# Editing a nanobody against a Bacillus Spo0E-like protein

The starting design is a nanobody whose three CDR loops lie against a mostly helical site on a Spo0E-like sporulation regulatory protein from Bacillus.

Target: MGIHTKKFINNLEQKITFCLGKVLRSLQYDEKHTSNQVIQNIINDINIMMSLIEVYMVIEEESIKELKHLHTQLIETRSYIETEYERLQVSS

Starting nanobody: QVQLVESGGGPVEAGGSLRLSCAASGRTAVVFSMAWFRQAPGKEREFLSVLGFLPPRTSIADSVKGRFTMSRDPAKITVYLQMNGLKPEDTAVYYCAAKTSGIFSISPREDEYDDWGQGTQVTVSS

Predicted structure:
């Protein structure tokens, strides 16, 4: 794996951890309901990170497997957040 | 930096069942995943199962698949290990571990877990 791709993946993992940590803190510590704006910001950040991965998958053949794995994880996480948010709105 | 408190271990007859619990406390860290490991006398620590919290998903070691099931309490940071069809070879100290750093991946590697419980003894008599 090239040194630039490894740095990109490490930076991306840090951003993912920070972004999703906000969601987990809300879920695990029963803080007030997460606002629509906070959820939209998280979804937007996930979409941006996915777009960056897609670009890197075109140009970085050596890291495609790892990049695909991260991309799949983001898709699954986005779907879960969207589903959980809809359930909370319906049940209130 | 979470404190893990395990419970539910003890003696049990072969063929019996036990449910282990692990509760996380200390509200300074977010928990990404929690895992169960065990260590039998004279053996290396063995991965059993892991549950990731976002998205919620589980993975279980082939050696115990079909007999052990991992679950969580949705109201708190607590996980369970339901152990059925217990055998004498399941005798071990069972450990709970928590991952509070890195990305939200689930992993069988013990060096990826930041906090560990003291362990609870399970003894299966024949």
């Amino acid at each position: 794996m090239g040194i630039h791709t490894k740095k990109f993946i490490n930076n991306l993992e840090q951003k993912i951890t920070f972004c999703l940590g906000k969601v987990l803190r809300s879920l695990q510590y029963d803080e007030k309901h997460t606002s629509n704006q906070v959820i939209q910001n998280i979804i937007n950040d996930i979409n941006i990170m996915m777009s960056l991965i897609e670009v890197y998958m075109v140009i970085e053949e050596e890291s495609i497997k790892e990049l695909k794995h991260l991309h799949t994880q983001l898709i699954e996480t986005r779907s879960y957040i969207e589903t959980e948010y809809e359930r909370l709105q319906v049940s209130s | 930096q979470v404190q893990l408190v395990e419970s539910g271990g003890g003696p049990v007859e072969a063929g019996g069942s036990l449910r282990l619990s692990c509760a996380a406390s200390g509200r300074t860290a977010v928990v990404f995943s929690m895992a169960w490991f065990r260590q039998a006398p004279g053996k290396e620590r063995e991965f059993l199962s892991v549950l990731g919290f976002l998205p919620p998903r589980t993975s279980i070691a082939d050696s115990v698949k079909g007999r052990f099931t991992m679950s969580r309490d949705p109201a708190k940071i607590t996980v369970y290990l339901q152990m059925n069809g217990l055998k004498p070879e399941d005798t071990a100290v069972y450990y709970c571990a928590a991952k509070t750093s890195g990305i939200f991946s689930i992993s069988p590697r013990e060096d990826e877990y930041d906090d560990w419980g003291q362990g609870t003894q399970v003894t299966v008599s024949s």

Numbering runs sequentially along each chain and follows no antibody scheme. No experiment stands behind these structures or binding outcomes; all are predictions.

In CDR1, V30 and F32 rest on target L24, while R27 and the backbone of A29 and V31 hydrogen-bond to the target around Q28 and Y29. Framework I77 leans on that same pair. In CDR2, L54 sits among target L20, V23, L24, T77 and Y80, P55 and P56 lie against that tyrosine, and R57 forms a salt bridge with target E76. CDR3 sets I103 against target E13 and I16, with F104 reaching across to target Q73 and T77.

Each candidate is built from, and compared with, the best design so far, the incumbent.

## 1. F32L+L54F

The F32L+L54F variant is predicted to bind the target far worse, and no reliable pose emerges. In the incumbent, CDR1's F32 covers target T17 and L24, and CDR2's L54 fills the neighbouring hydrophobic patch. Both replacements are nonpolar, so shape is the likelier problem, though either edit could be responsible.

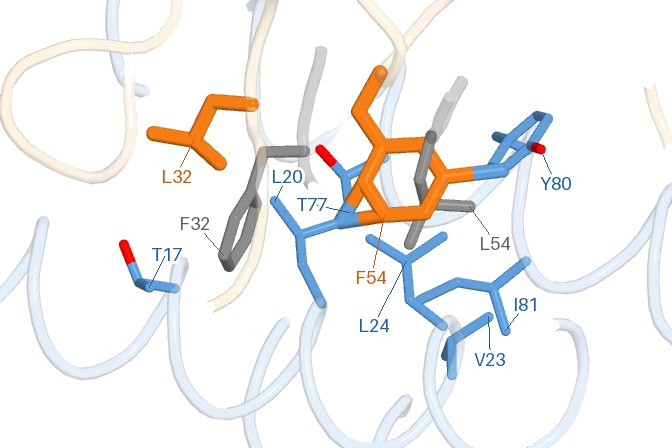
F32L+L54F near target T17, L20, L24 and Y80, with old side chains gray, new ones orange and target residues blue. The close-ups each come from a single predicted structure, whose polar contacts are dashed; the text goes by what most predictions agree on, which may be fewer bonds.

## 2. L54E

L54E seems to diminish predicted affinity sharply, leaving no dependable pose. The leucine lies against target L20, V23, L24, T77 and Y80. A carboxylate there would shed water with no positive partner among those residues, so the edit probably forfeits a close nonpolar fit and pays for burying a charge.

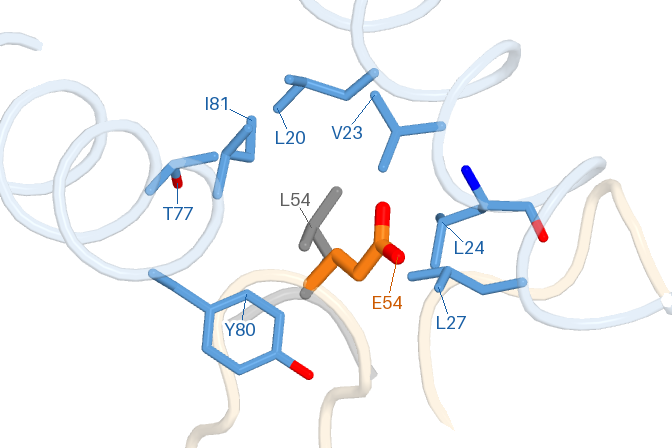
L54E laid onto the earlier pose, among target L20, V23, L24, T77 and Y80.

## 3. F32V+F104K

Under F32V+F104K, predicted affinity holds roughly steady. The binder's V32 only grazes target L24, and K104 in CDR3 keeps none of the phenylalanine's packing on target I16, L20, Q73 and T77. New hydrogen bonds, from the binder's G26 backbone to target Y29 and from its R72 to target Y80, may compensate. Neither ring appears indispensable.

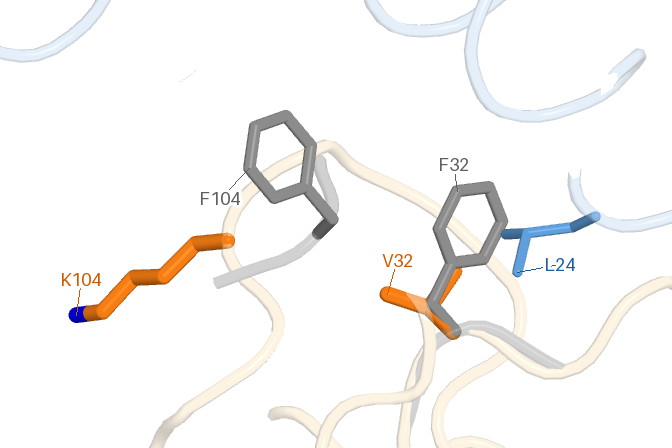
F32V+F104K with target L24, the old binder laid onto the new pose.

## 4. L54F+S105D

The L54F+S105D variant should bind far worse, by prediction, and cannot be placed with confidence. CDR3's S105 only brushes target Q73, whereas the binder's L54 is closely surrounded. That makes the bulky ring at 54 the stronger suspect, although the new aspartate may contribute.

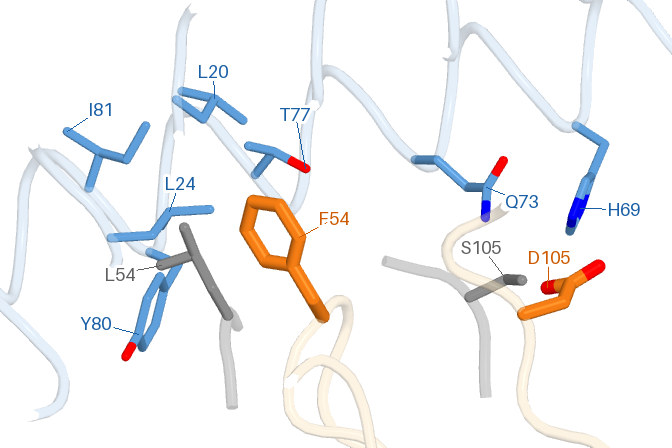
L54F+S105D near target L20, L24, H69, Q73 and Y80.

## 5. G26Y+R57T

G26Y+R57T appears to leave computed affinity about intact. CDR1's G26 skims target Y29, and its replacement finds no stable partner. The short, neutral T57 gives up the salt bridge to target E76. The binder's P55 shifts from target Y80 to E76, and its I77 leaves target Y29. The salt bridge looks expendable, perhaps because water competes well for such charges.

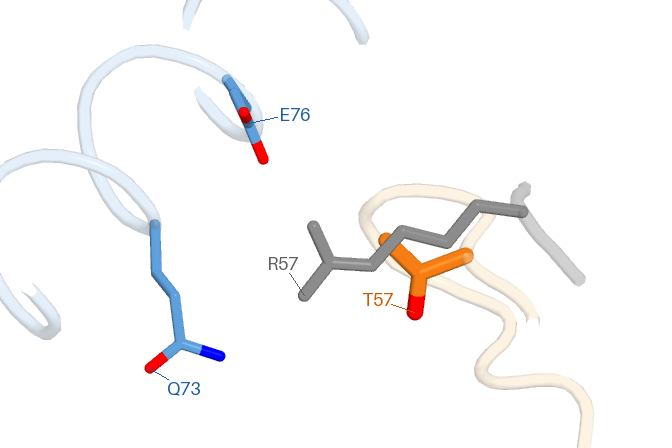
R57T beside target Q73 and E76.

## 6. I103L

With I103L, expected affinity stays about level. Moving the side chain's branch point keeps this CDR3 residue on target E13 but takes it off I16. The binder's G26 gains a backbone hydrogen bond to target Y29, while its P55 loses target Y80. These small exchanges seem to cancel.

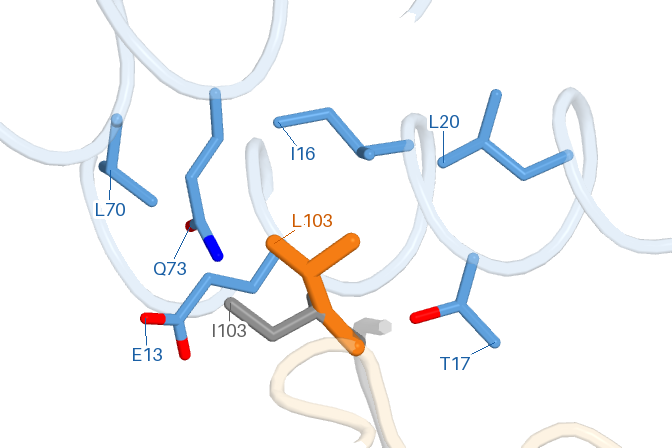
I103L near target E13, I16, T17 and L20.

## 7. F104E

The F104E variant is predicted to bind about equally well. The glutamate abandons the ring's contacts with target I16, L20, Q73 and T77 and just reaches target H69. Meanwhile the binder's I103 gains a backbone hydrogen bond to target Q73. With either charge tolerated, position 104 can probably turn toward solvent.

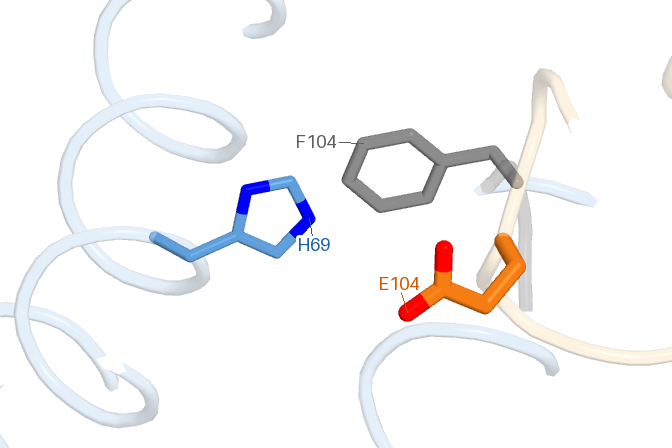
F104E with target H69, the old binder laid onto the new pose.

## 8. F104H

F104H seems to make little difference to predicted affinity. The smaller, more polar ring also leaves the phenylalanine's seat, lightly touching target E13 and H69. The backbone bond from binder I103 to target Q73 appears again, plausibly offsetting the lost packing.

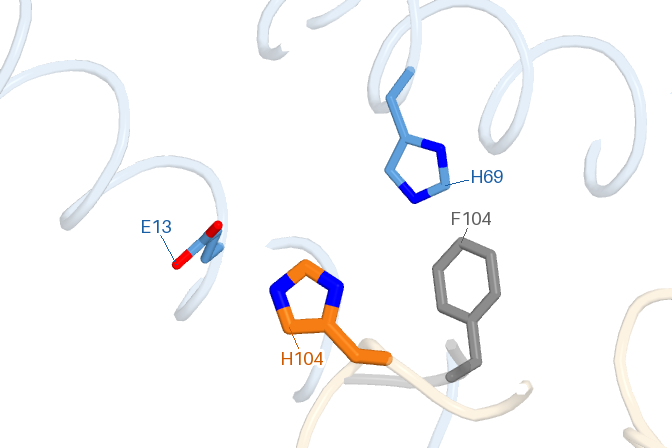
F104H with target E13 and H69, the old binder laid onto the new pose.

## 9. L54R+S105R

Under L54R+S105R, predicted affinity falls steeply, and no convincing complex forms. The binder's S105 has only a glancing contact with target Q73 to lose. At 54, a long, charged side chain replaces a compact one in the patch around target L20 and V23. That is the likelier cause, though the pair cannot be separated.

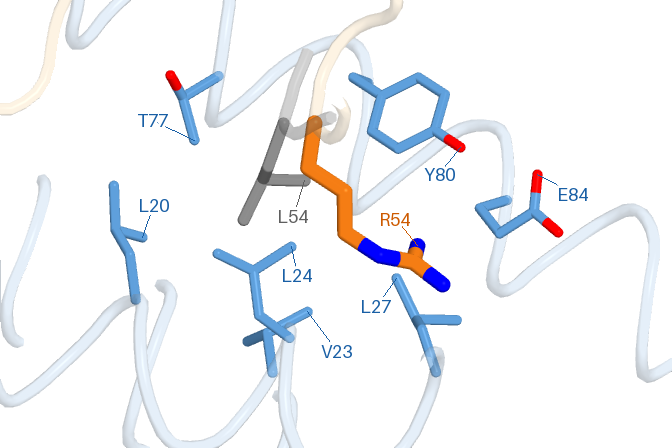
L54R laid onto the earlier pose, near target L20, V23, L24 and Y80.

## 10. R27K+L54R

The R27K+L54R variant is expected to bind far worse, again without a reliable pose. CDR1's R27 packs against target Y29 and hydrogen-bonds to its backbone; lysine keeps the charge but lacks the flat guanidinium group. That may matter, but this candidate shares L54R with the previous one, which points toward the hydrophobic patch.

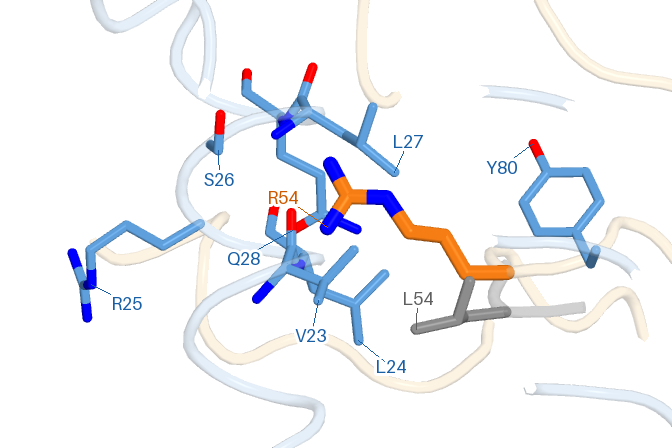
L54R laid onto the earlier pose, near target V23, L24, L27 and Y80.

## 11. R27P+P55V

R27P+P55V appears to cut modelled affinity severely, and the pose becomes uncertain. Proline at binder position 27 cannot reproduce the arginine's hydrogen bond to target Y29. Valine at 55 removes a rigid ring that rests on target T77 and Y80 and may help position the binder's L54. Either edit could reshape its loop.

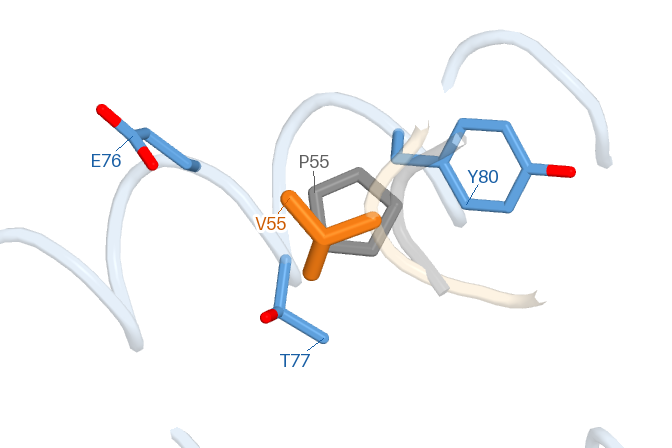
P55V beside target E76, T77 and Y80.

## 12. G102K

With G102K, predicted affinity barely moves. The glycine's backbone hydrogen bond to target T17 gives way to light lysine contacts with target E13 and T17, with no salt bridge. Binder I103 trades target E13 for L20, binder F32 picks up target G21, and binder F104 reaches target L70. CDR3 seems able to resettle around the added side chain.

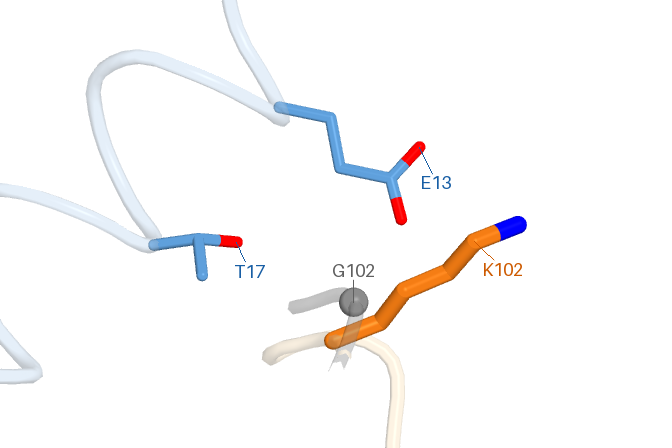
G102K beside target E13 and T17.

## 13. F32L+L54P

The F32L+L54P variant binds far worse in the prediction, with no trustworthy pose. The binder loses its ring on target T17 and L24, though candidate 3 tolerates that. More probably, proline cannot fill the leucine's place around target L20 and V23, and a third consecutive proline constrains CDR2. Neither edit is isolated here.

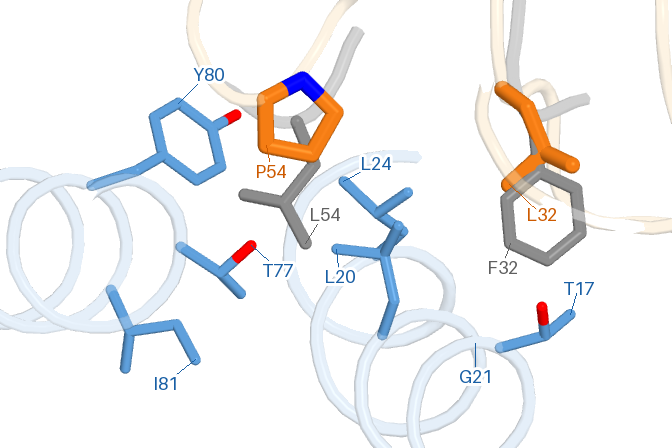
F32L+L54P near target T17, L20, L24 and Y80.

## 14. I103V

I103V seems to enhance predicted affinity, and the variant becomes the incumbent. Valine stays on target E13, loses the isoleucine's contact with target I16, and adds nothing new, so the contacts do not explain the gain. Leucine keeps the same contact without benefit; perhaps a shorter, still β-branched side chain lets CDR3 settle more comfortably.

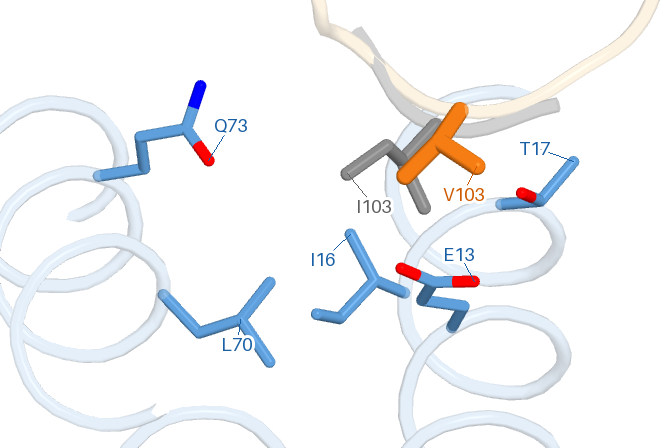
I103V near target E13, I16, L70 and Q73.

## 15. V30F

Under V30F, expected affinity drops far below that of the I103V incumbent, and no dependable pose remains. CDR1's V30 fits against target L24 and R25. Phenylalanine is also hydrophobic but much larger, which suggests there is little spare room against this helix.

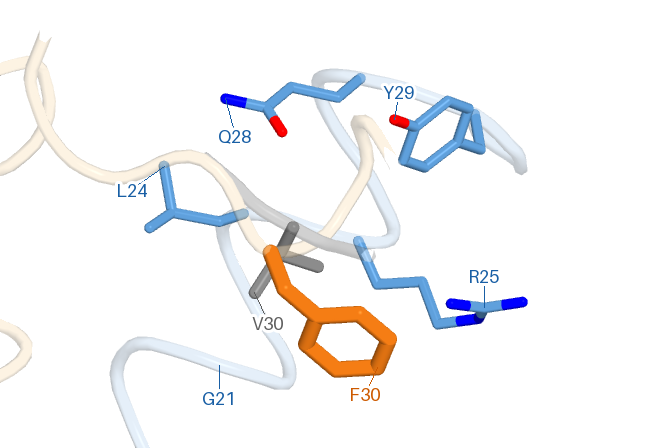
V30F laid onto the earlier pose, near target G21, L24, R25 and Q28.

## 16. V31S+P56T

The V31S+P56T variant is predicted to bind far worse and has no convincing placement. CDR1's V31 hydrogen-bonds to target Q28 through its backbone, and CDR2's P56 rests on target Y80. Serine could make the same bond in principle, but both edits add polarity and flexibility, so either loop may lose its shape.

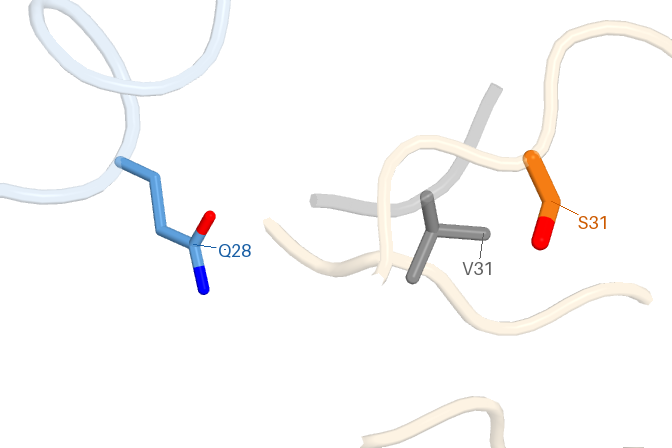
V31S beside target Q28.

## 17. G102P

G102P appears to diminish computed affinity. The incumbent's G102 now only brushes target T17, and proline does the same, so the contacts offer no explanation. Since lysine is tolerated here in the earlier background, proline's restricted backbone and missing amide hydrogen are likelier causes than size.

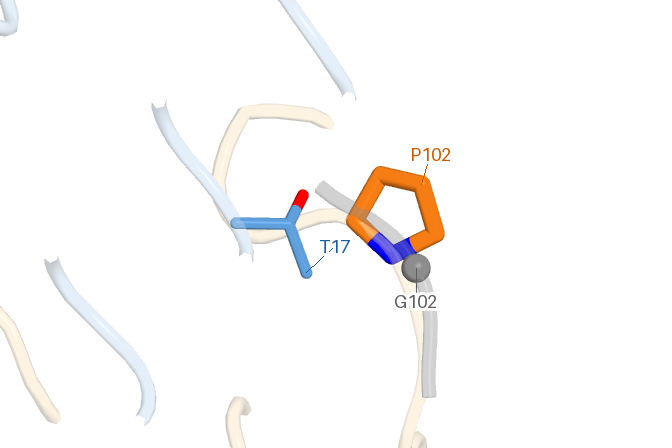
G102P beside target T17.

## 18. V31G

With V31G, predicted affinity goes down steeply, and the pose is no longer reliable. Glycine retains the backbone atoms that bond to target Q28 but has much more freedom. Together with candidate 16, this suggests that the β-branched valine holds CDR1 in the shape that presents that bond.

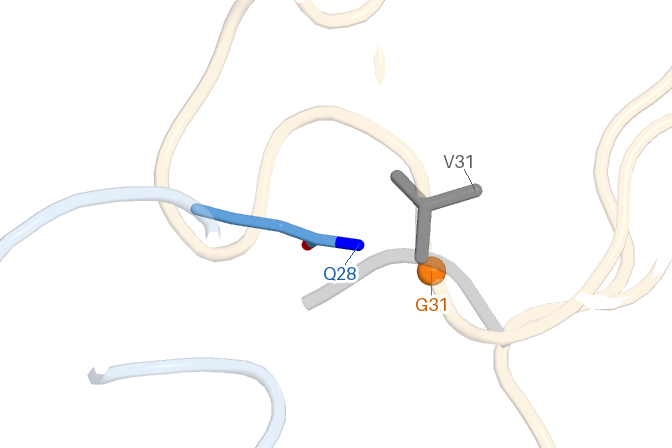
V31G laid onto the earlier pose, beside target Q28.

## 19. F104H+S105L

The F104H+S105L variant is predicted to bind better and becomes the incumbent. The binder's H104 leaves the phenylalanine's place on target I16, L20 and Q73 to pack against and hydrogen-bond with target H69. L105 lightly touches target L20, as well as the Q73 that serine brushed. Binder V103 gains packing on target I16 and L70 and a backbone bond to target Q73, while framework I77 loses target Y29.

F104H alone makes little difference in the I103 background, so the gain may depend on L105, V103 or both.

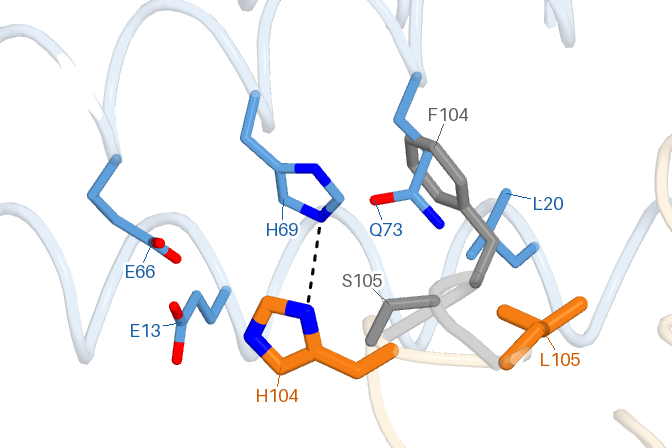
F104H+S105L near target L20, H69 and Q73, the old binder laid onto the new pose.

## The resulting design

The best design carries I103V+F104H+S105L, all in CDR3. It is predicted to bind far better than the start, with moderate confidence in the modelled interface.

Final nanobody: QVQLVESGGGPVEAGGSLRLSCAASGRTAVVFSMAWFRQAPGKEREFLSVLGFLPPRTSIADSVKGRFTMSRDPAKITVYLQMNGLKPEDTAVYYCAAKTSGVHLISPREDEYDDWGQGTQVTVSS

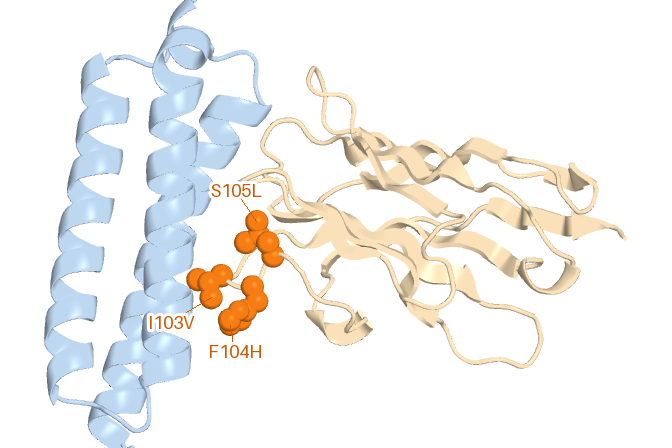
The final complex, with the target pale blue, the binder pale orange and the changed side chains as orange spheres.

## What this target wants

The predictions favor a compact aliphatic side chain in the patch formed by target L20, V23, L24, T77 and Y80. Leucine at binder position 54 provides it, and every candidate replacing it fares far worse, though only glutamate is tested alone. They also favor valine at binder 30, against target L24 and R25, and at 31, supporting the backbone bond to target Q28. Binder R27, P55 and P56 are prudent to keep, on the weaker evidence of paired edits. The binder's F32 ring and R57 salt bridge seem less essential.

CDR3 has the most room for change. Here the predictions favor a small branched residue at 103, against target E13, I16 and L70, combined with histidine at 104, bonding to target H69, and leucine at 105. They argue against charge, aromatic bulk or proline at binder 54, a large ring at 30, glycine at 31 and proline at 102.